# Antibody Fv variants against a nucleotidyltransferase

Nucleotidyltransferase target (possibly one domain of the protein): MKRSFEDYLNDIMEAITAIEAFTMGMTKENFISDLKTVYATRKALEIIGEAAKKIPASFKNKHKEVPWKEIAGMRDVLVHEYFGVDLDVVWKTVQQDIPVLKSLFLRLLNNFKAE

Starting Fv: VH: EVQLVESGGGLVQPGGSLRLSCAASGFTFSKYYMNWVRQAPGKGLEWVGEIIRNLGKDTTHYAESVKGRFTISRDDSKNSLYLQMNSLKTEDTAVYYCARFPLSHSPYYTEDELMDPWGQGTTVTVSS VL: DIVMTQTPLSLSVTPGQPASISCKSSQSLKEYEGFTLLNWVLQKPGQSPQRLIYEISKRDSGVPDRFSGSGSGTDFTLKISRVEAEDVGVYYCMQLLGPPTFGQGTKLEIK

A model of the two together, with the target as the first chain:
Amino acid sequence: MKRSFEDYLNDIMEAITAIEAFTMGMTKENFISDLKTVYATRKALEIIGEAAKKIPASFKNKHKEVPWKEIAGMRDVLVHEYFGVDLDVVWKTVQQDIPVLKSLFLRLLNNFKAE
Amino acid sequence: EVQLVESGGGLVQPGGSLRLSCAASGFTFSKYYMNWVRQAPGKGLEWVGEIIRNLGKDTTHYAESVKGRFTISRDDSKNSLYLQMNSLKTEDTAVYYCARFPLSHSPYYTEDELMDPWGQGTTVTVSS
Amino acid sequence: DIVMTQTPLSLSVTPGQPASISCKSSQSLKEYEGFTLLNWVLQKPGQSPQRLIYEISKRDSGVPDRFSGSGSGTDFTLKISRVEAEDVGVYYCMQLLGPPTFGQGTKLEIK
């Protein structure tokens, strides 16, 4: 079954929501020492980046308020480090950037459905 | 505690430029859509534009009436929001407010998103 | 752009009587996961705007319980069960589903 790009927008929102659920109530120290939560969070970040790459450039050009290039690069936080994953960076991304991403993609989903 | 203070208003001729500042305190500036809202004399509230920082990038969005003439920027080291206004028109005469509007509500974040502070406003008059 | 339309644009109310302000949006404000960023803002004479109600019906701290918000989808209402002299000002609805937009304002006066 061929997926529409709306499915990729929904995948992004599901992954964001999952990250929030995984990390709810945690301190940084709890997060770093909880390997299951670290792995699940890294996978969700990867899903966000991969799904964002599948969204058409024509749609991205209509929504320049979204940092599409930086979102697509979220996978590189997890995969391209020669010295491993920097969990401080993962934690910062979860705490500082995920809430903003949620807000941006809620706007996109709401506008998409309202047409 | 949470406070927004605008400054930089004044009298300017049509075609001129003016830069407004908004000093923020009491919150993590980067977590919010920071906004400029204006109110012309005797008129309602009009959104001017927003700025947000995400993944190290600032993104901005403007009302059509100011697009191409106004630029919103920020300086995290000073906890400050700016509005650069160029090619000013008499229609731009207003009180300008900076405002923090909440991000989308998350059931997993319960603190501090309850506040939507507005500044006291700064007056811009564009007149010959 | 989401257009917010308020009715009435002006109200004159005897103290102690109820008041009701309608706000309609040009599209549904129901968002993903079911909560709605629809706020009511009051600007008292000579003051900057301040939020009264957020998420349709939640009162800000210090807002009297005679203020209540309700609605869903495209239709929202602010009610004041008994108007007092301090309630004078202009009431705006606003949405935060997209880039913010405001209703035209409803001026509340006594008498």
């Amino acid at each position: 079954m061929k997926r529409s790009f709306e499915d990729y927008l929904n995948d992004i929102m599901e992954a964001i929501t999952a990250i929030e659920a995984f990390t709810m109530g945690m301190t940084k120290e709890n997060f770093i020492s909880d390997l299951k939560t670290v792995y699940a969070t890294r996978k969700a970040l990867e899903i966000i980046g991969e799904a964002a790459k599948k969204i058409p450039a024509s749609f991205k050009n209509k929504h320049k308020e979204v940092p599409w290039k930086e979102i697509a690069g979220m996978r590189d936080v997890l995969v391209h480090e020669y010295f491993g994953v920097d969990l401080d960076v993962v934690w910062k991304t979860v705490q500082q950037d995920i809430p903003v991403l949620k807000s941006l993609f809620l706007r996109l989903l709401n506008n998409f459905k309202a047409e | 505690e949470v406070q927004l203070v605008e400054s930089g208003g004044g009298l300017v001729q049509p075609g001129g430029s003016l830069r407004l500042s908004c000093a923020a305190s009491g919150f993590t500036f980067s977590k919010y859509y920071m906004n400029w809202v204006r109110q012309a004399p005797g008129k309602g509230l009009e959104w001017v534009g927003e700025i947000i920082r995400n993944l190290g990038k600032d993104t901005t969005h403007y009302a059509e009436s100011v697009k191409g003439r106004f630029t919103i920027s920020r300086d995290d080291s000073k906890n400050s929001l700016y509005l650069q206004m160029n090619s000013l028109k008499t229609e731009d005469t207003a009180v300008y407010y900076c405002a923090r509007f909440p991000l989308s509500h998350s059931p997993y974040y319960t603190e501090d998103e309850l506040m939507d502070p507005w500044g006291q406003g700064t007056t811009v008059t564009v007149s010959s | 752009d989401i257009v917010m339309t308020q009715t009435p644009l002006s109200l004159s109310v005897t103290p102690g009587q109820p008041a009701s302000i309608s706000c309609k949006s040009s599209q549904s404000l129901k968002e993903y996961e079911g909560f709605t960023l629809l706020n009511w803002v009051l600007q008292k004479p000579g003051q900057s705007p301040q939020r009264l109600i957020y998420e349709i019906s939640k009162r800000d701290s210090g807002v009297p319980d005679r203020f209540s918000g309700s609605g869903s989808g495209t239709d929202f209402t602010l009610k004041i069960s008994r108007v007092e002299a301090e309630d004078v000002g202009v009431y705006y609805c606003m949405q935060l589903l997209g880039p913010p937009t405001f209703g035209q304002g409803t001026k509340l006066e006594i008498k």

The site was largely helical. Heavy-chain CDR-H2 lay against target residues from Glu65 to Met74 and around Asp97, CDR-H1 met Ser103 and Arg107, and CDR-H3 reached across Pro99 toward Glu20. The light chain sat by target Leu106, Leu109 and Asn110. Numbering runs sequentially along each chain and follows no antibody scheme.

All structures and binding effects here were computed and would need confirming by experiment. Each mutant was built on and compared with the baseline, the best design up to that point.

1. Heavy-chain glutamate 50 was changed to tyrosine and heavy-chain leucine 55 to serine. Glu50 had formed a salt bridge with target Arg107, while Leu55 had rested against target Glu70, Ile71, Met74 and Asp97, its backbone hydrogen-bonded to Asp97. Predicted affinity fell sharply, and no reliable binding pose emerged. Losing the charge pair, the nonpolar packing or both could have been responsible.

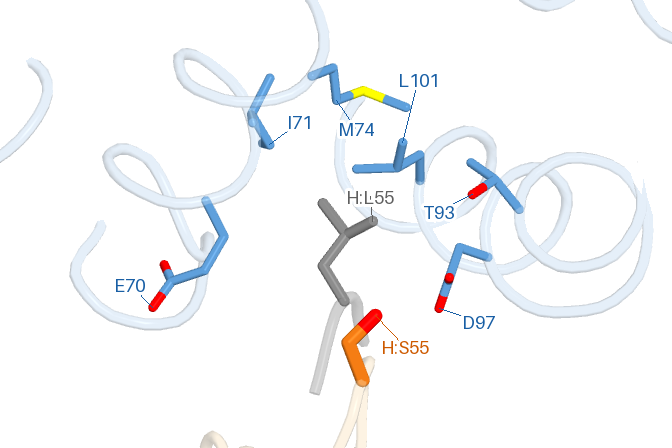
Heavy-chain leucine 55 to serine, overlaid on the baseline pose near target Ile71, Met74 and Asp97, with the old side chain gray, the new one orange and target residues blue. Only one of the repeated predictions is pictured each time, with dashes for its possible hydrogen bonds; the text counts only contacts that most of the models share.

2. This mutant took heavy-chain tyrosine 33 to phenylalanine and light-chain tyrosine 32 to leucine. Tyr33 had hydrogen-bonded to target Ser103 and touched Arg107; Tyr32 had touched target Leu106 and Leu109, with a backbone hydrogen bond to Asn110. The predicted effect was positive, and both mutations were kept. Phe33 gave up the hydrogen bond but added target Val100 and Leu104 to its packing, while Leu32 retained Leu109 and the Asn110 bond. A ring without a hydroxyl may have suited the Val100 and Leu104 patch, although neither mutation was tested alone.

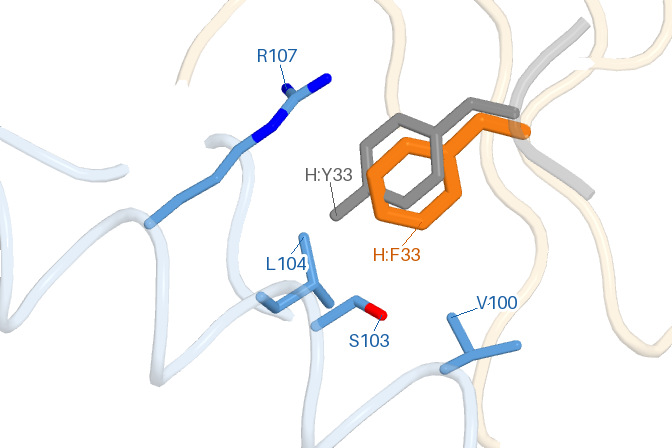
Heavy-chain tyrosine 33 to phenylalanine, with target Val100, Ser103, Leu104 and Arg107.

3. Heavy-chain asparagine 54 and lysine 57 were both changed to arginine. Asn54 had nestled among target Pro67, Val100, Leu101 and Leu104, hydrogen-bonding to the Asp97 backbone; Lys57 had lain along target Pro67 and Glu70. Predicted affinity fell steeply, and the Fv could not be placed with confidence. Arginine was perhaps too large for the space around Asn54, though position 57 may also have contributed.

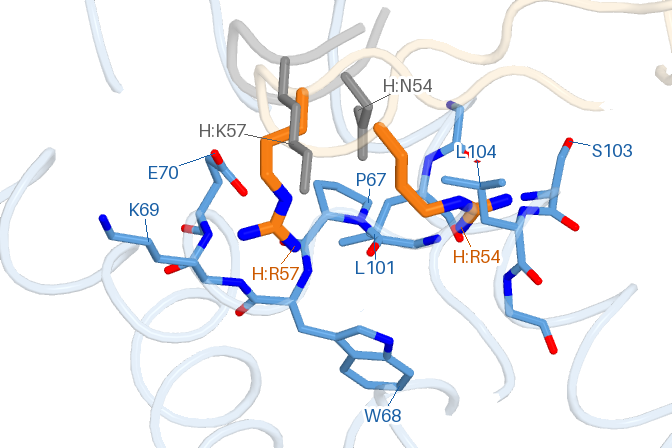
Heavy-chain asparagine 54 and lysine 57 to arginine, overlaid on the baseline pose near target Pro67, Glu70 and Leu104.

4. Light-chain proline 99, which had only grazed target Arg107, was mutated to aspartate. The predicted effect was strongly negative, with no dependable model of the complex. So slight a contact did not explain the result; the rigid proline may have been holding CDR-L3 in shape.

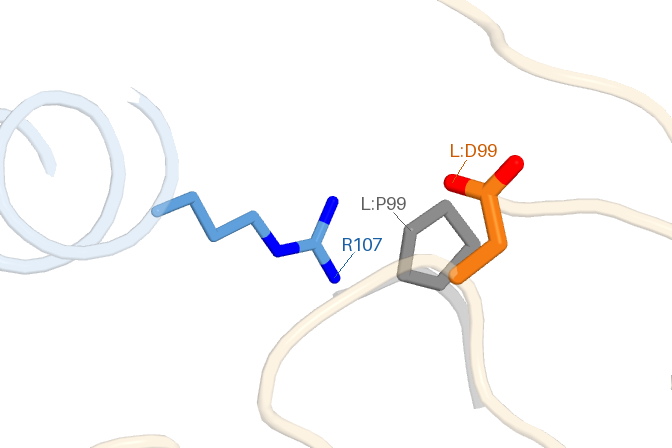
Light-chain proline 99 to aspartate, overlaid on the baseline pose beside target Arg107.

5. Three mutations came together: heavy-chain tyrosine 32 to phenylalanine, heavy-chain serine 104 to tyrosine and light-chain phenylalanine 35 to histidine. Tyr32 had brushed target Val100, the Ser104 backbone had hydrogen-bonded to target Ser103, and Phe35 had made no lasting contact. Predicted affinity rose, and all three entered the baseline. Tyr104 packed against Ser103, while Phe32 and His35 remained peripheral. Elsewhere, heavy-chain Lys57 gained a hydrogen bond to the target Lys64 backbone and light-chain Pro99 settled against target Arg107, but backbone hydrogen bonds to target Lys102 and Arg107 disappeared. The larger surface of Tyr104 may have helped, but its share could not be separated.

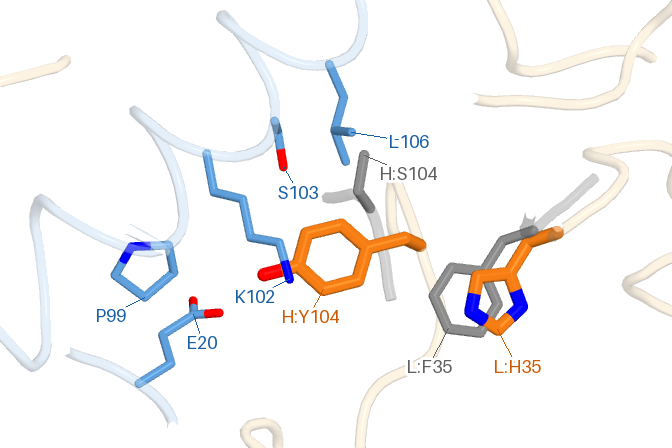
Heavy-chain serine 104 to tyrosine and light-chain phenylalanine 35 to histidine, with target Glu20, Pro99, Lys102, Ser103 and Leu106.

6. Heavy-chain isoleucine 52 to tyrosine was paired with heavy-chain asparagine 54 to arginine. Both old residues had touched target Leu104, and Asn54 had also bonded to the target Asp97 backbone. A large fall in predicted affinity followed, leaving the binding pose uncertain. Two bulkier side chains probably crowded this closely fitted part of CDR-H2.

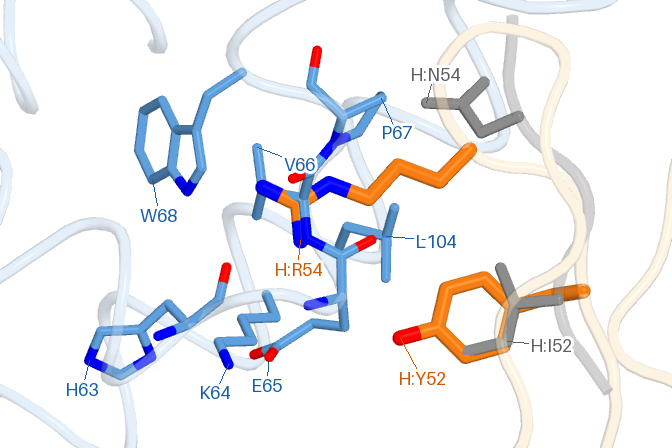
Heavy-chain isoleucine 52 to tyrosine and asparagine 54 to arginine, overlaid on the baseline pose near target Glu65, Pro67 and Leu104.

7. Heavy-chain leucine 55 was changed to arginine. The leucine had touched target Ile71 and Met74 along with the acidic Glu70 and Asp97. Predicted affinity fell markedly. Arg55 formed a salt bridge with Asp97 and a hydrogen bond to the Glu70 backbone, but lost the Ile71 contact and its own backbone bond to Asp97. Heavy-chain Asn54 also drew away from target Leu104. The new charge pair apparently could not compensate for a poorer nonpolar fit and a disturbed loop.

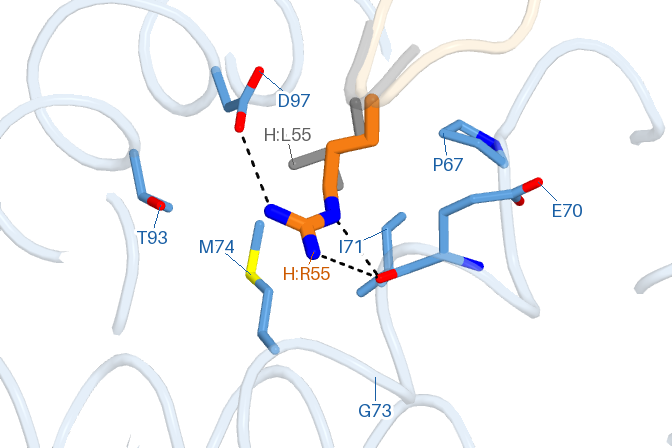
Heavy-chain leucine 55 to arginine, with target Glu70, Ile71, Met74 and Asp97.

8. This mutant combined heavy-chain leucine 55 to alanine with heavy-chain tyrosine 108 to asparagine. Leu55 had covered the patch around target Ile71 and Met74, and Tyr108 had leaned on target Glu20. The predicted effect was negative. Ala55 kept its contact with target Glu70 and its backbone bond to Asp97 but no longer reached Ile71 or Met74, while Asn108 hydrogen-bonded to target Thr23. Reduced packing at either position was a likely cost.

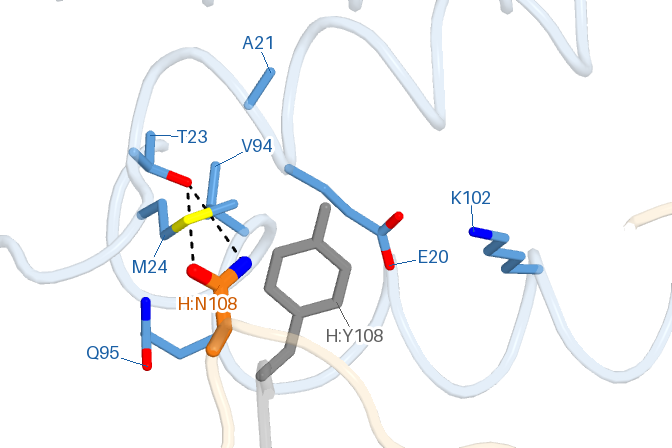
Heavy-chain tyrosine 108 to asparagine, with target Glu20, Thr23 and Met24.

9. Heavy-chain lysine 31 went to methionine and light-chain leucine 97 to asparagine. Lys31 had skimmed target Gln95, Gln96 and Val100, and Leu97 had touched target Asn110. Predicted affinity fell. Met31 packed against Gln96, and Asn97 kept Asn110 while adding a backbone hydrogen bond to target Asn111. However, light-chain Glu33 lost a salt bridge to target Lys102, and light-chain Leu32 lost its bond to Asn110. With gains and losses mixed, the contacts offered no clear explanation.

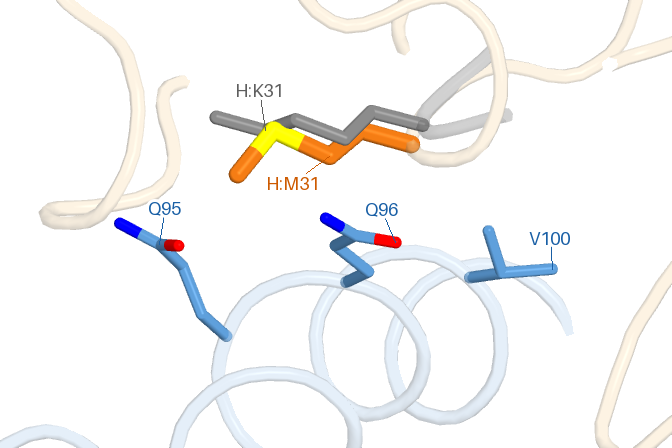
Heavy-chain lysine 31 to methionine, with target Gln95, Gln96 and Val100.

10. The mutations were heavy-chain phenylalanine 33 to asparagine and light-chain leucine 32 to alanine. Phe33 had spanned target Val100, Ser103, Leu104 and Arg107, while Leu32 had engaged target Leu109 and Asn110. The predicted effect was heavily negative. Asn33 made only faint contact with Val100, as did Ala32 with target Leu106 and Asn110. Both replacements were probably too small to cover this helix face.

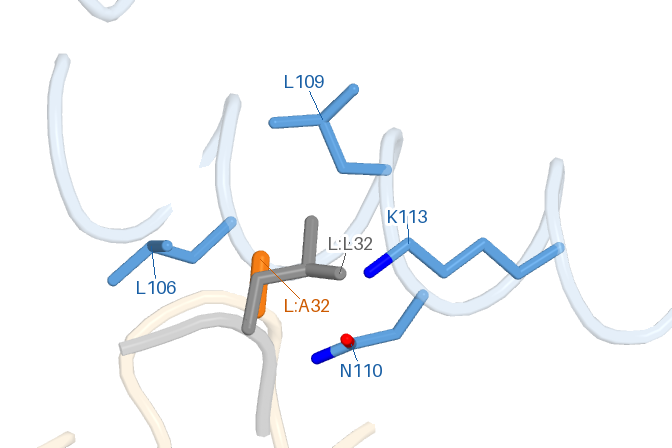
Light-chain leucine 32 to alanine, with target Leu106, Leu109 and Asn110.

11. Three heavy-chain residues changed: arginine 53 to leucine, lysine 57 to tyrosine and tyrosine 104 to methionine. Arg53 had scarcely reached target Val100, Lys57 had bonded to the target Lys64 backbone while touching Pro67 and Glu70, and Tyr104 had met target Ser103. Predicted affinity fell far below the baseline. Without a trustworthy pose, the loss could not be traced to any one mutation.

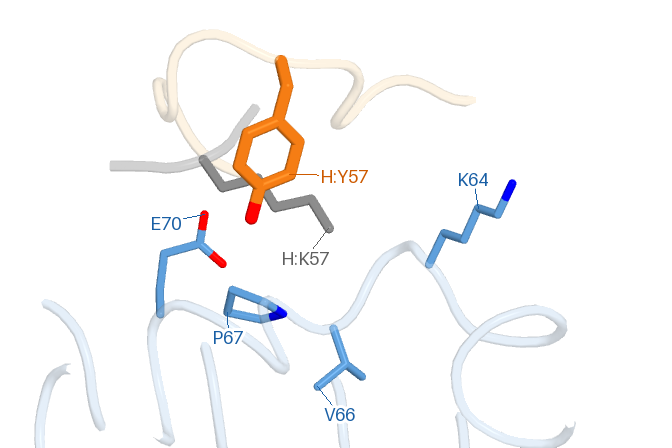
Heavy-chain lysine 57 to tyrosine, overlaid on the baseline pose near target Lys64, Pro67 and Glu70.

12. Heavy-chain leucine 55, seated against target Glu70, Ile71, Met74 and Asp97, was mutated to aspartate. The predicted effect was severely negative, and no convincing complex was found. A carboxylate here would likely have been repelled by the two acidic residues and costly to bury against the nonpolar pair.

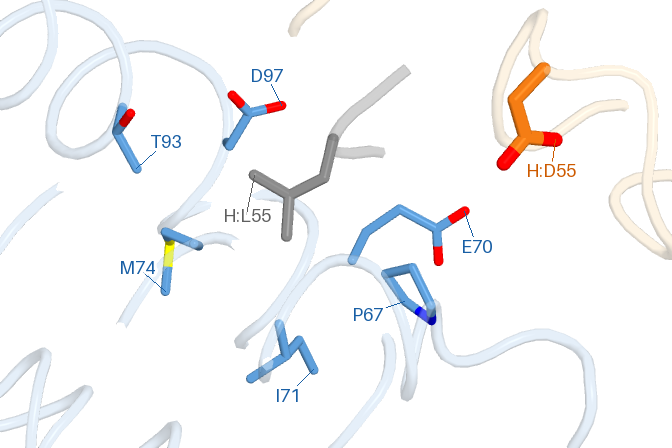
Heavy-chain leucine 55 to aspartate, overlaid on the baseline pose near target Glu70, Ile71, Met74 and Asp97.

13. This mutant carried three heavy-chain mutations: phenylalanine 32 to tryptophan, phenylalanine 33 to glycine and lysine 57 to tryptophan. Phe32 had brushed target Val100, Phe33 had covered the target helix from Val100 to Arg107, and Lys57 had contacted target Lys64, Pro67 and Glu70. Predicted affinity fell greatly, and the pose was unresolved. Removing the Phe33 ring was one plausible cause, but either tryptophan could have added to the loss.

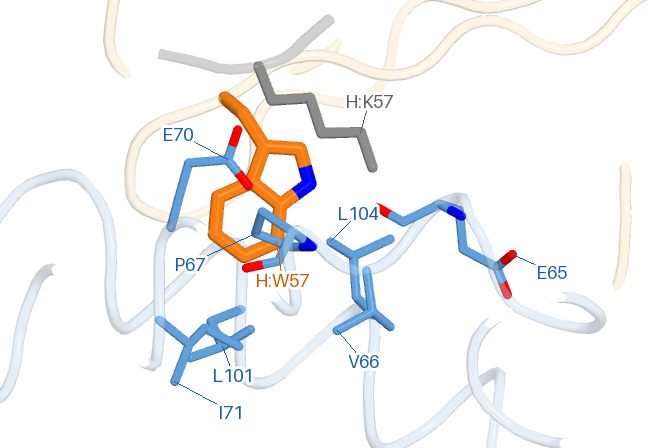
Heavy-chain lysine 57 to tryptophan, overlaid on the baseline pose near target Glu65, Pro67 and Glu70.

14. Heavy-chain phenylalanine 33 to methionine accompanied heavy-chain lysine 57 to tryptophan. The ring had packed against target Val100, Ser103, Leu104 and Arg107, and the lysine had reached past target Pro67 and Glu70 to the Lys64 backbone. The predicted effect was large and negative. Met33 only grazed Val100 and Arg107, while Trp57 kept Pro67 and Glu70 without the hydrogen bond. A flexible side chain may have been a poor substitute for the flat ring, though the effects were not separated.

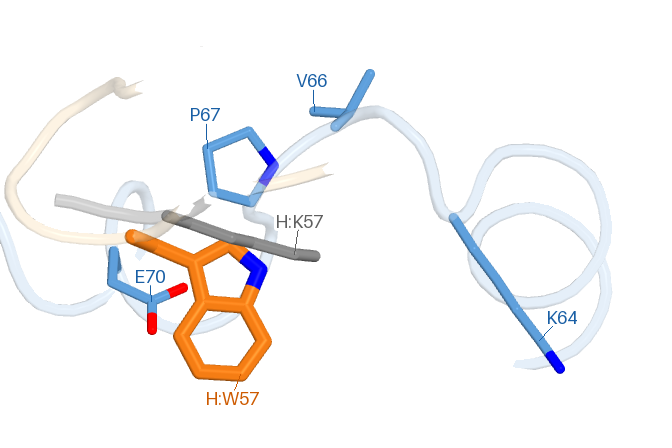
Heavy-chain lysine 57 to tryptophan, with target Lys64, Val66, Pro67 and Glu70.

15. Heavy-chain asparagine 54 was changed to glutamine, one methylene longer. Asn54 had touched target Pro67, Val100, Leu101 and Leu104 and bonded to the Asp97 backbone. Predicted affinity fell sharply. Gln54 kept all of these contacts and added a hydrogen bond to the Leu101 backbone, while heavy-chain Lys57 lost its bond to target Lys64. These changes hardly accounted for so large a fall; the extra length may have strained the loop.

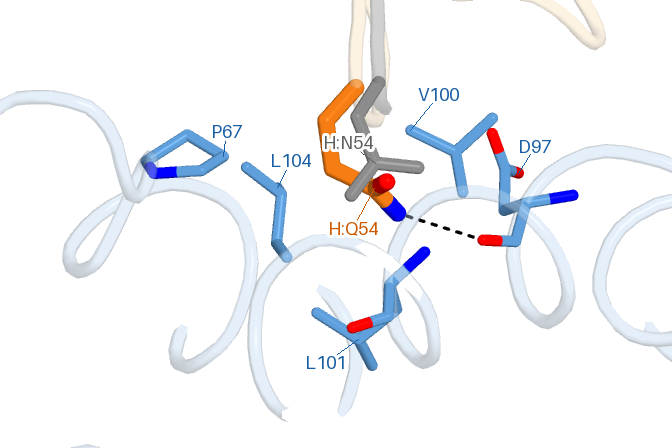
Heavy-chain asparagine 54 to glutamine, with target Pro67, Asp97, Val100, Leu101 and Leu104.

16. Light-chain leucine 32 was changed to valine. Leu32 had touched target Leu109 and made a backbone hydrogen bond to Asn110. Predicted affinity rose, making this mutant the baseline. Val32 packed against target Leu106, Leu109 and Asn110, and the light-chain Lys30 backbone now bonded to Asn110. Light-chain Glu33 traded its salt bridge with target Lys102 for contact with Met13. The compact, branched valine probably sat more snugly on the helix.

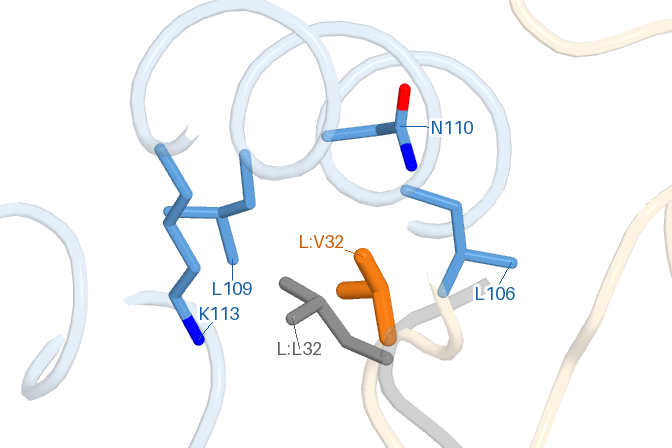
Light-chain leucine 32 to valine, with target Leu106, Leu109 and Asn110.

Mutant 16 ranked best overall, with predicted affinity far above that of the starting Fv. It differed from the start by heavy-chain Phe32, Phe33 and Tyr104 and light-chain Val32 and His35, and its interface was modelled with confidence.

Final Fv: VH: EVQLVESGGGLVQPGGSLRLSCAASGFTFSKFFMNWVRQAPGKGLEWVGEIIRNLGKDTTHYAESVKGRFTISRDDSKNSLYLQMNSLKTEDTAVYYCARFPLYHSPYYTEDELMDPWGQGTTVTVSS VL: DIVMTQTPLSLSVTPGQPASISCKSSQSLKEVEGHTLLNWVLQKPGQSPQRLIYEISKRDSGVPDRFSGSGSGTDFTLKISRVEAEDVGVYYCMQLLGPPTFGQGTKLEIK

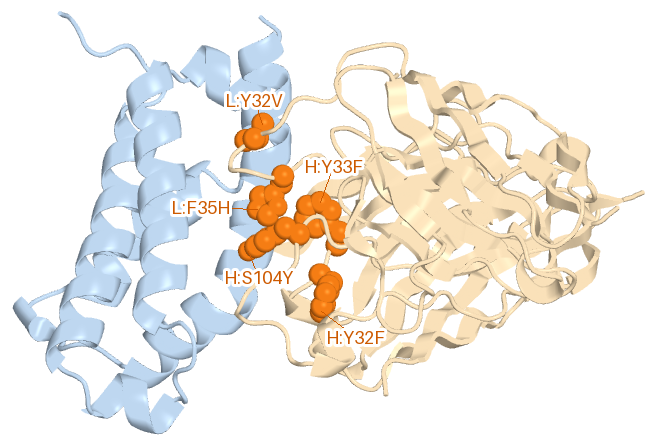
The whole final complex, with the target pale blue, the binder pale orange and side chains that differ from the start as orange spheres.

The predictions favored close nonpolar packing along the target helix from Val100 to Asn110, with phenylalanine at heavy-chain position 33 and valine at light-chain position 32. Only the valine's advantage, over leucine, was shown in isolation. In the final model, heavy-chain Tyr104 and Tyr108 also packed around target Pro99 and hydrogen-bonded to Glu20, though their contacts varied between models.

In CDR-H2, the predictions favored the starting heavy-chain residues: the short amide of Asn54 reaching the target Asp97 backbone, and nonpolar Leu55 against target Ile71. Heavy-chain Glu50 opposite target Arg107, Ile52 on target Leu104 and Lys57 by target Lys64 also appeared worth keeping, on evidence from combined mutations only. The changes to avoid were a longer side chain at heavy-chain position 54, either charge at 55, loss of the ring at 33, and aspartate in place of light-chain Pro99. Overall, the predictions favored preserving the fit of CDR-H2 over giving it an extra salt bridge or hydrogen bond.